Design notes: a four-helix minibinder against a DUF1488 domain protein from Parashewanella

The target is a DUF1488 domain-containing protein from the bacterium Parashewanella; DUF marks a domain of unknown function, and the chain used here may be one domain of a longer protein. The binder is a minibinder of 92 residues.

Target sequence: MNQSVIFTDSLEFNTKQNTIKFTAQSMGVDIPCYISTKQLSALLNEKVEPEKAMEVAESFRFDIEEHFEEKIDAEEFDENGAVFY
Starting binder sequence: SDREFLRFMIRFLIQEIGDDPEGIRQLRQIVEDNAGLSPAERLLAIRRFLYHNYPNSEVSRQFQLLQFEHRQRRRQLRRLLRRRGRRRGRRQ

Backbone model:
């Protein structure tokens, strides 16, 4: 398969920032990718409470990863090399 | 095409939840209510339906896997077409 972008299986919830971290691997480098609970709420078209954020992210994992891949392909990184949804 | 994939996914769901008449009725309503949207937006509406009505189900998992496979095929086709475009550019 194309070795440009692969996502790991684990997701990490940050309770202080209310974000979920996906980790992509591209060209041997890990790329942290973040989606907020607010963005998950927009994706689901209803409010997502922090307690449900991981469940929603897992349910829409494919859709979220596709969006991150498009940003990585477009080189839309912040100054720290991270990608935001 | 994305329109053909959407039709396939709807047929897949009707087969998988065929023993749930209320589920089928709701699915048909969602398909009609979103007919003016892009295929991608319509698939997302169906994903929301599955999240609410078939949470953590085998049908939801299979739906996601089929979406992932379709996306990977499209990515492979785009790469192949870019290679052919590059070859033509070099032959000029």
């Amino acid at each position: 398969m194309n070795q440009s972008v692969i996502f790991t299986d684990s997701l990490e919830f940050n309770t202080k920032q209310n974000t979920i971290k996906f980790t992509a691997q591209s060209m041997g480098v890990d790329i942290p990718c973040y989606i907020s609970t607010k963005q998950l709420s927009a994706l689901l078209n209803e409010k997502v409470e922090p307690e449900k954020a991981m469940e929603v992210a897992e349910s829409f994992r494919f859709d979220i990863e596709e969006h991150f891949e498009e940003k990585i392909d477009a080189e839309e990184f912040d100054e720290n090399g991270a990608v935001f949804y | 095409s994305d329109r053909e994939f959407l039709r396939f996914m709807i047929r897949f769901l009707i087969q998988e939840i065929g023993d749930d008449p209320e589920g089928i009725r709701q699915l048909r309503q969602i398909v009609e209510d979103n007919a003016g949207l892009s295929p991608a937006e319509r698939l997302l509406a169906i994903r929301r339906f599955l999240y609410h009505n078939y949470p953590n189900s085998e049908v939801s998992r299979q739906f996601q896997l089929l979406q992932f496979e379709h996306r990977q095929r499209r990515r492979q086709l785009r790469r192949l077409l870019r290679r052919r475009g590059r070859r033509r550019g070099r032959r000029q």

The site combined two kinds of surface. One was a greasy patch on the target's helices, with L43, L44, F60 and F62. The other was strongly acidic: D63, E65, E66, E69, E70 and D73, also helical. Loop residues M1, Q3, S4, V5, N45 and E46 lay around the edges. The binder met this site with its third and fourth helices. Every structure here is a computed model, and whether a swap helped or hurt binding was likewise a computer prediction that no experiment has checked. Each step below was compared with the running best, which at first was the starting design.

1. The first step made two swaps on the binder's helix 3, R47L/Y51K. R47 had hydrogen-bonded to the backbone of the target's S59. Y51 had packed against the target's L44, S59 and F60 and hydrogen-bonded to E55. Edited by R47L/Y51K, the binder was predicted to bind the target much less strongly, so the starting design remained the running best. The model gave no dependable placement for either new side chain. Lysine has no aromatic ring to lay on a greasy patch and leucine cannot hydrogen-bond through its side chain, so either swap may have done the harm.

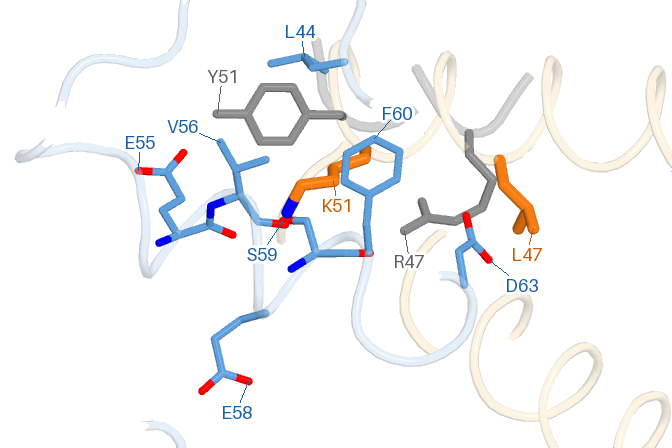
R47L/Y51K laid onto the earlier design's pose, near the target's L44, E55, S59 and F60, with old side chains in gray, new ones in orange and target residues in blue. The close-ups each come from a single predicted structure, whose polar contacts are dashed; only those that persist from model to model count as bonds in the text.

2. This step paired R48F on helix 3 with Q72M on helix 4. The binder's R48 had hydrogen-bonded to the backbone of the target's L43 and packed on L44, N45 and F60, while Q72 had made no steady contact. With R48F/Q72M present, the binder's hold on the target was predicted to loosen greatly, and the starting design was kept. Where the new side chains settled could not be modelled with confidence. Phenylalanine could not replace arginine's hydrogen bond, a plausible cause, but the pair left Q72M's share unknown.

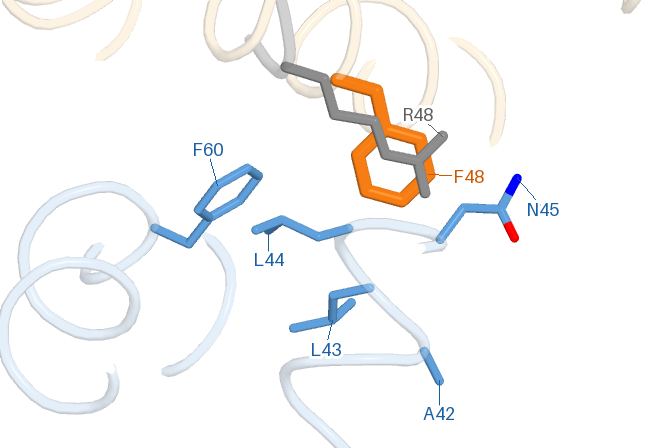
R48F beside the target's L43, L44, N45 and F60.

3. Two neighbours on helix 4 changed together, F68D/R71L. The binder's F68 had packed on the target's F62, and R71 had packed on E66 and formed a salt bridge with it. For F68D/R71L, predicted binding to the target was lower, and the swaps were not carried forward. D68 still lay against F62 and L71 against E66, but the salt bridge was gone; the binder's Q67 gained a hydrogen bond to the target's D63. The likely reason is charge: the pair removed a positive side chain and added a negative one facing an acidic surface.

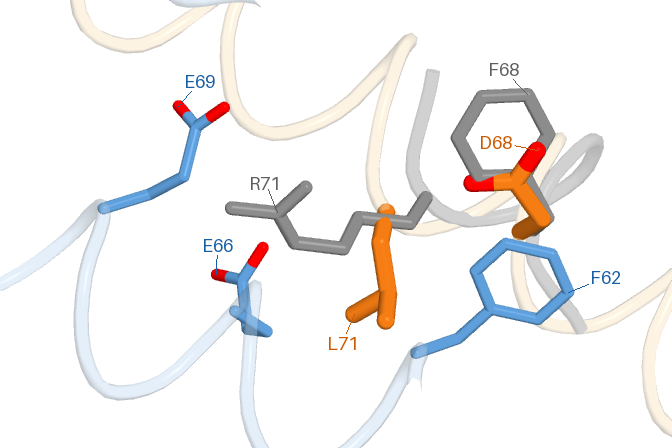
F68D/R71L near the target's F62, E66 and E69.

4. R48 was swapped again, this time alone, as R48Y. It started from the same contacts: the hydrogen bond to the backbone of the target's L43 and packing on L44, N45 and F60. Edited by R48Y, the binder was predicted to bind the target far less strongly, and the starting design stayed in place. No reliable pose emerged for Y48. Tyrosine is aromatic and can hydrogen-bond, yet it lacks arginine's charge and length, which may be what this spot needed.

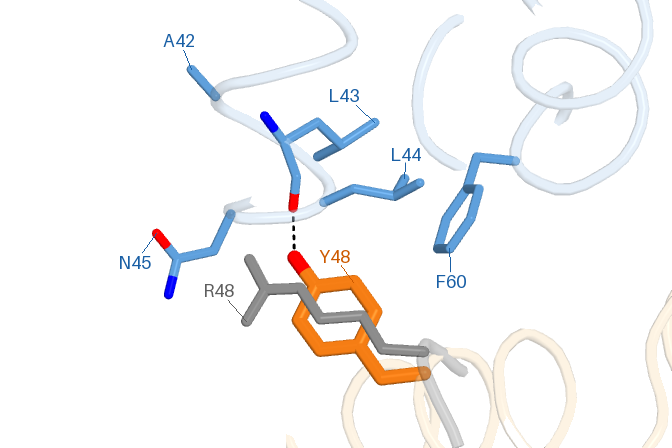
R48Y beside the target's L43, L44, N45 and F60.

5. Y51I tested the binder's Y51 by itself. The tyrosine had packed on the target's L44, S59 and F60 and hydrogen-bonded to E55. With Y51I present, the binder's hold on the target was predicted to loosen by a wide margin, so the swap was dropped. The new side chain's position was too uncertain to read contacts from. Isoleucine is greasy but not aromatic, and like the lysine of step 1 it cannot offer a flat ring, so loss of the ring is a reasonable suspect.

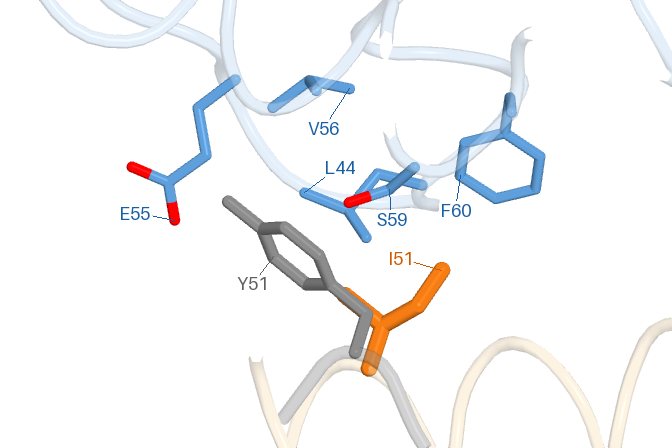
Y51I near the target's L44, E55, S59 and F60.

6. Helix 4 took two swaps, Q67K/R75M. The binder's Q67 had only grazed the target's D63, and R75 had packed on E69 and formed a salt bridge with it. For Q67K/R75M, predicted binding to the target was higher, and this design became the running best. K67 formed a salt bridge with D63, and M75 kept its packing on E69. Elsewhere, the binder's Q64 gained a hydrogen bond to D63, and R78 and R82 each gained a salt bridge with D73, while Y51 lost its hydrogen bond to E55. A lysine facing an aspartate is a sensible source of gain, but the two swaps were not separated here.

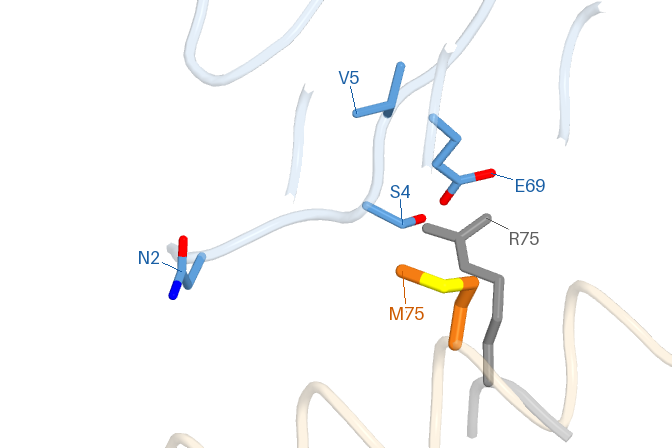
R75M near the target's S4, V5 and E69.

7. H52K came next, on helix 3 of the new running best. The binder's H52 had hydrogen-bonded to the target's E46. Edited by H52K, the binder was predicted to bind the target much less strongly, and the step 6 design was retained. K52 made only fleeting contact with E46, though the binder's R47 picked up a hydrogen bond to S59. Opposite charges alone would have favored lysine beside a glutamate, so the lost hydrogen bond may matter, but the contacts do not account for so large a drop.

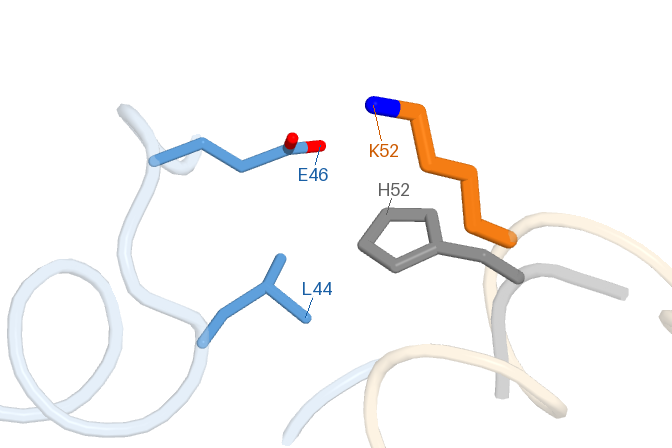
H52K near the target's L44 and E46.

8. Q72R put an arginine on helix 4 where the binder's Q72 had held no steady contact with the target. With Q72R present, the binder's hold on the target was predicted to tighten, and the swap was carried forward into a new running best. R72 formed a salt bridge with the target's E69. A positive side chain reaching an acid that the neutral glutamine had left alone is the likely explanation.

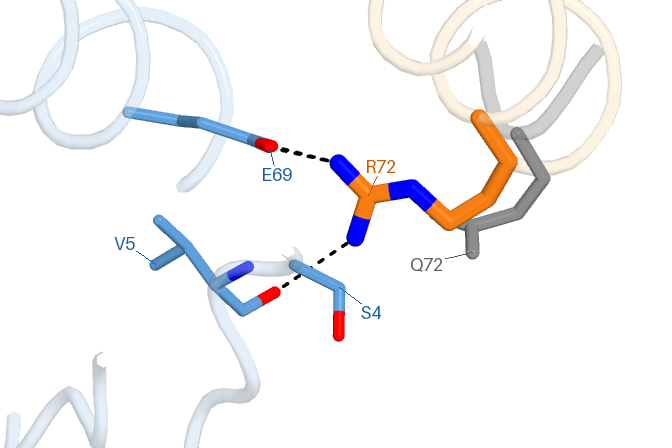
Q72R near the target's S4, V5 and E69.

9. R47A cut back an arginine on helix 3. In the running best, the binder's R47 hydrogen-bonded to the backbone of the target's S59 and packed on F60. For R47A, predicted binding to the target was far lower, and the step 8 design held its place. The model did not settle on a trustworthy pose for the variant. Alanine is too short to pack as arginine did and has no side-chain hydrogen bond to give; the leucine of step 1 shared that second shortcoming.

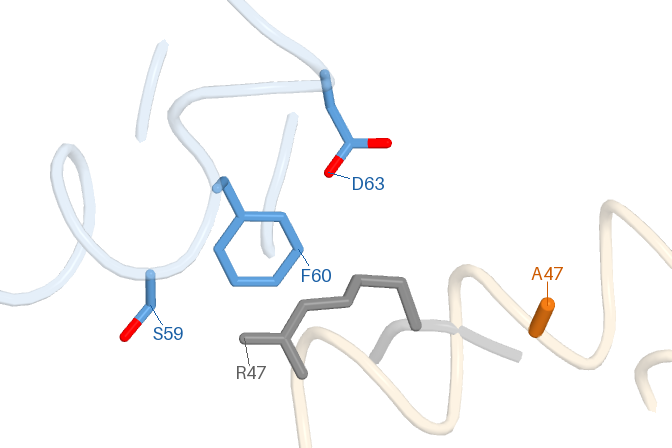
R47A laid onto the earlier design's pose, near the target's S59, F60 and D63.

10. F68E changed the helix 4 phenylalanine that packed on the target's F62. Edited by F68E, the binder was predicted to bind the target much less strongly, so F68 was kept. E68 still rested on F62, but three salt bridges disappeared: the binder's R78 with E70, and R79 with both E69 and D73. R79 packed on the target's S4 instead. A negative charge in place of an aromatic ring probably suited neither F62 nor the acids around it, in keeping with the aspartate of step 3.

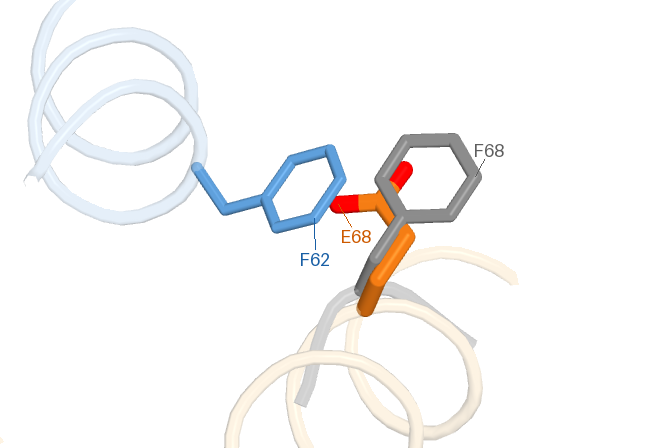
F68E against the target's F62.

11. M75R restored the arginine that step 6 had replaced, now with K67 and R72 in place. The binder's M75 had packed on the target's E69 and D73. With M75R present, the binder's hold on the target was predicted to loosen, and the methionine stayed. R75 made salt bridges with E66 and D73, but the binder's R71 lost its hydrogen bond to the backbone of F62 and its salt bridge with E69, and R74 lost its salt bridge with E66. The extra arginine may have competed with its neighbours for the same acids.

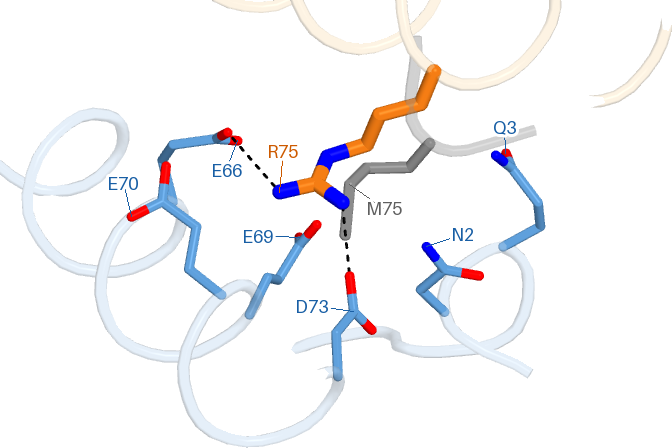
M75R among the target's E66, E69, E70 and D73.

12. Q62E/F68E joined a second helix 4 swap to the one from step 10. The binder's Q62 had no steady contact, and F68 packed on the target's F62. For Q62E/F68E, predicted binding to the target was far lower, and neither swap was adopted. E62 still touched nothing steadily and E68 only skimmed F62; R71 lost its hydrogen bond to the backbone of F62, and R78 its salt bridge with E70. F68E had done similar predicted damage alone, which leaves the effect of Q62E unclear.

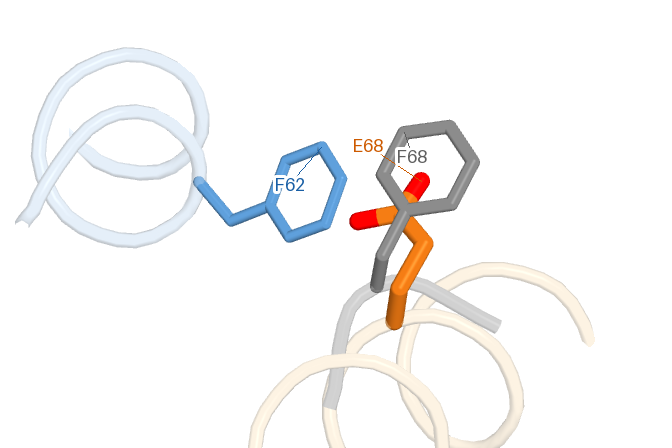
F68E, from the Q62E/F68E pair, against the target's F62.

13. A40K/R48I placed both swaps on helix 3. The binder's A40 had no steady contact, while R48 hydrogen-bonded to the backbone of the target's L43 and packed on N45 and F60. Edited by A40K/R48I, the binder was predicted to bind the target far less strongly, and the running best did not change. K40 formed a salt bridge with E70, but R78 lost its own with that residue and R79 lost one with D73. I48 kept only the packing on F60. Isoleucine's inability to hydrogen-bond is a likely part of the loss.

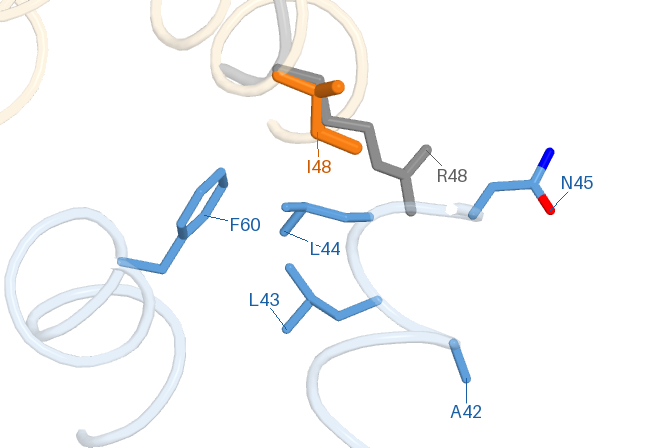
R48I, from the A40K/R48I pair, near the target's L43, L44, N45 and F60.

14. S60L altered a helix 4 residue with no steady contact with the target. With S60L present, the binder's hold on the target was predicted to loosen severely, so the serine stayed. L60 touched nothing steadily either, but contacts shifted elsewhere. The binder's R47 gained a salt bridge with D63, K67 one with E66, and R48 a hydrogen bond to the backbone of A42. Q64 lost its hydrogen bond to D63, R71 its hydrogen bond to the backbone of F62, and M75 its packing on E69. The bulkier, greasy side chain may have acted indirectly; the contacts alone do not settle it.

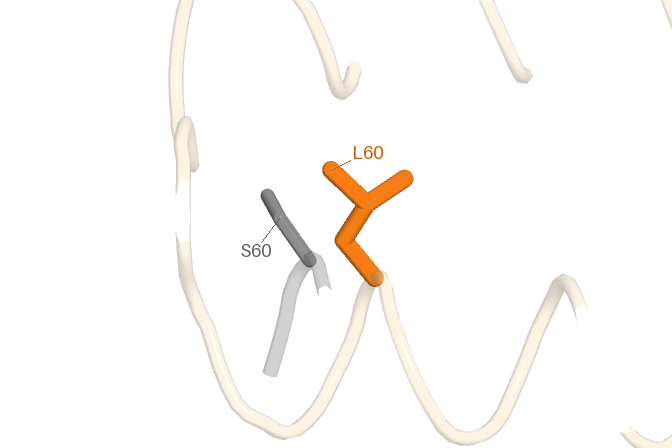
S60L on the binder, with no target residue close enough to be drawn.

15. A40K was then tried without its earlier partner. The binder's A40 had no steady contact with the target. For A40K, predicted binding to the target was steady, about level with the running best, which was left as it was. K40 came only marginally within reach of E66. A charge with no firm partner would be expected to add little. The result also suggests that R48I accounted for most of the loss in step 13.

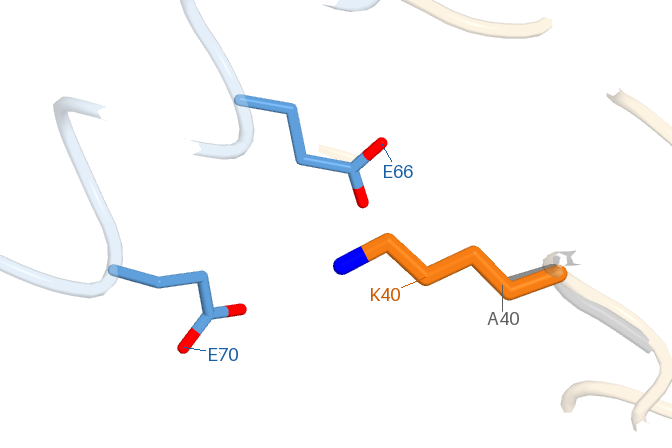
A40K near the target's E66 and E70.

16. R72H revisited the arginine brought in at step 8, which formed a salt bridge with the target's E69. Edited by R72H, the binder was predicted to bind the target less strongly, and R72 was kept. H72 had no steady contact, and the binder's R78 also lost its salt bridge with E70. Histidine is shorter than arginine and mostly uncharged at neutral pH, so it was probably a poor partner for E69, much as glutamine had been.

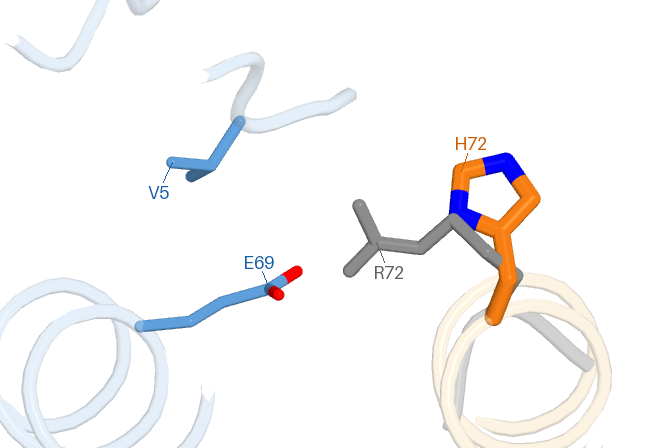
R72H near the target's V5 and E69.

17. L44K put a charge at the greasy heart of helix 3, where the binder's L44 packed on the target's L43 and F60. With L44K present, the binder's hold on the target was predicted to loosen drastically, and the leucine remained. K44 had no steady contact. The binder's R71 exchanged its salt bridge with E69 for one with E66 and lost its hydrogen bond to the backbone of F62, while R78 lost its salt bridge with E70. Lysine's charge was likely a poor match for a greasy pocket.

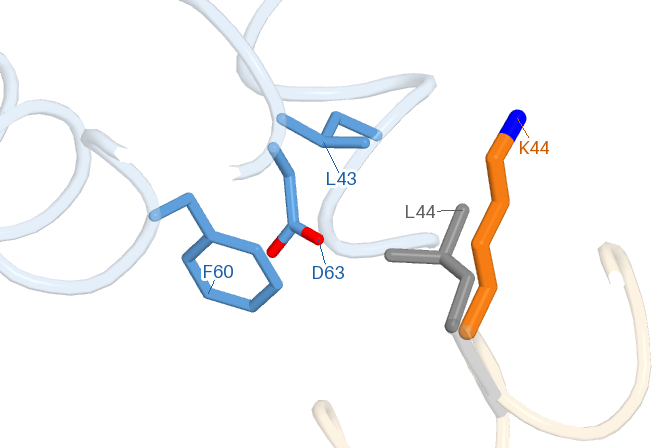
L44K near the target's L43, F60 and D63.

The best design overall was the one from step 8, which carried Q67K, R75M and Q72R. Its binding was predicted to be far stronger than that of the starting design, and its modelled interface was confident.

Final binder sequence: SDREFLRFMIRFLIQEIGDDPEGIRQLRQIVEDNAGLSPAERLLAIRRFLYHNYPNSEVSRQFQLLKFEHRRRRMQLRRLLRRRGRRRGRRQ

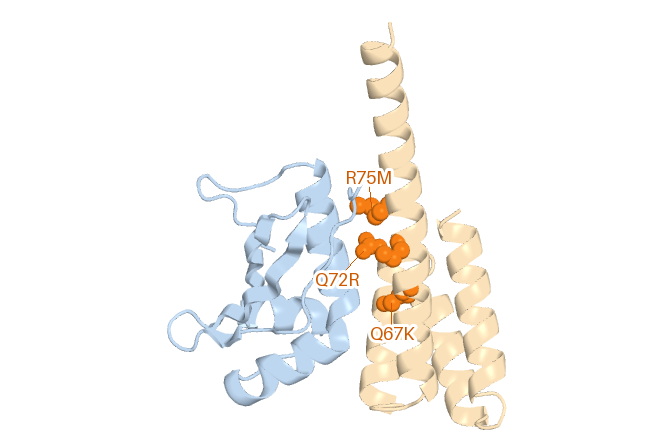
The whole final complex, with the target in pale blue, the binder in pale orange and the side chains that differ from the start as orange spheres.

What this target wants from a binder, as far as the predictions go, is a helix that fits its greasy patch beside a helix that answers its acids. On helix 3, they favored a greasy L44 against the target's L43 and F60, and an aromatic Y51 against L44, S59 and F60. Y51's hydrogen bond to E55 looked less essential, since it was lost in a design that improved. They also favored arginine at 47 and 48, where the side chains hydrogen-bonded to the target's backbone and packed on F60; no greasy or aromatic substitute held up at 48. H52 was best left alone, although the reason is less certain.

On helix 4, the predictions favored F68 against the target's F62, and positive side chains spread along D63, E66, E69, E70 and D73. R72 had the clearest support, because both glutamine and histidine did worse there. K67 made good chemical sense opposite D63, but it was only tested together with R75M. More charge was not always better: at 75, methionine was favored over arginine, perhaps because it left the acids to neighbouring arginines.

The things to avoid were acidic side chains at 68, a lysine at 44, 51 or 52, and a leucine at 60, even though that residue made no steady contact itself. Position 40 tolerated lysine but gained nothing from it.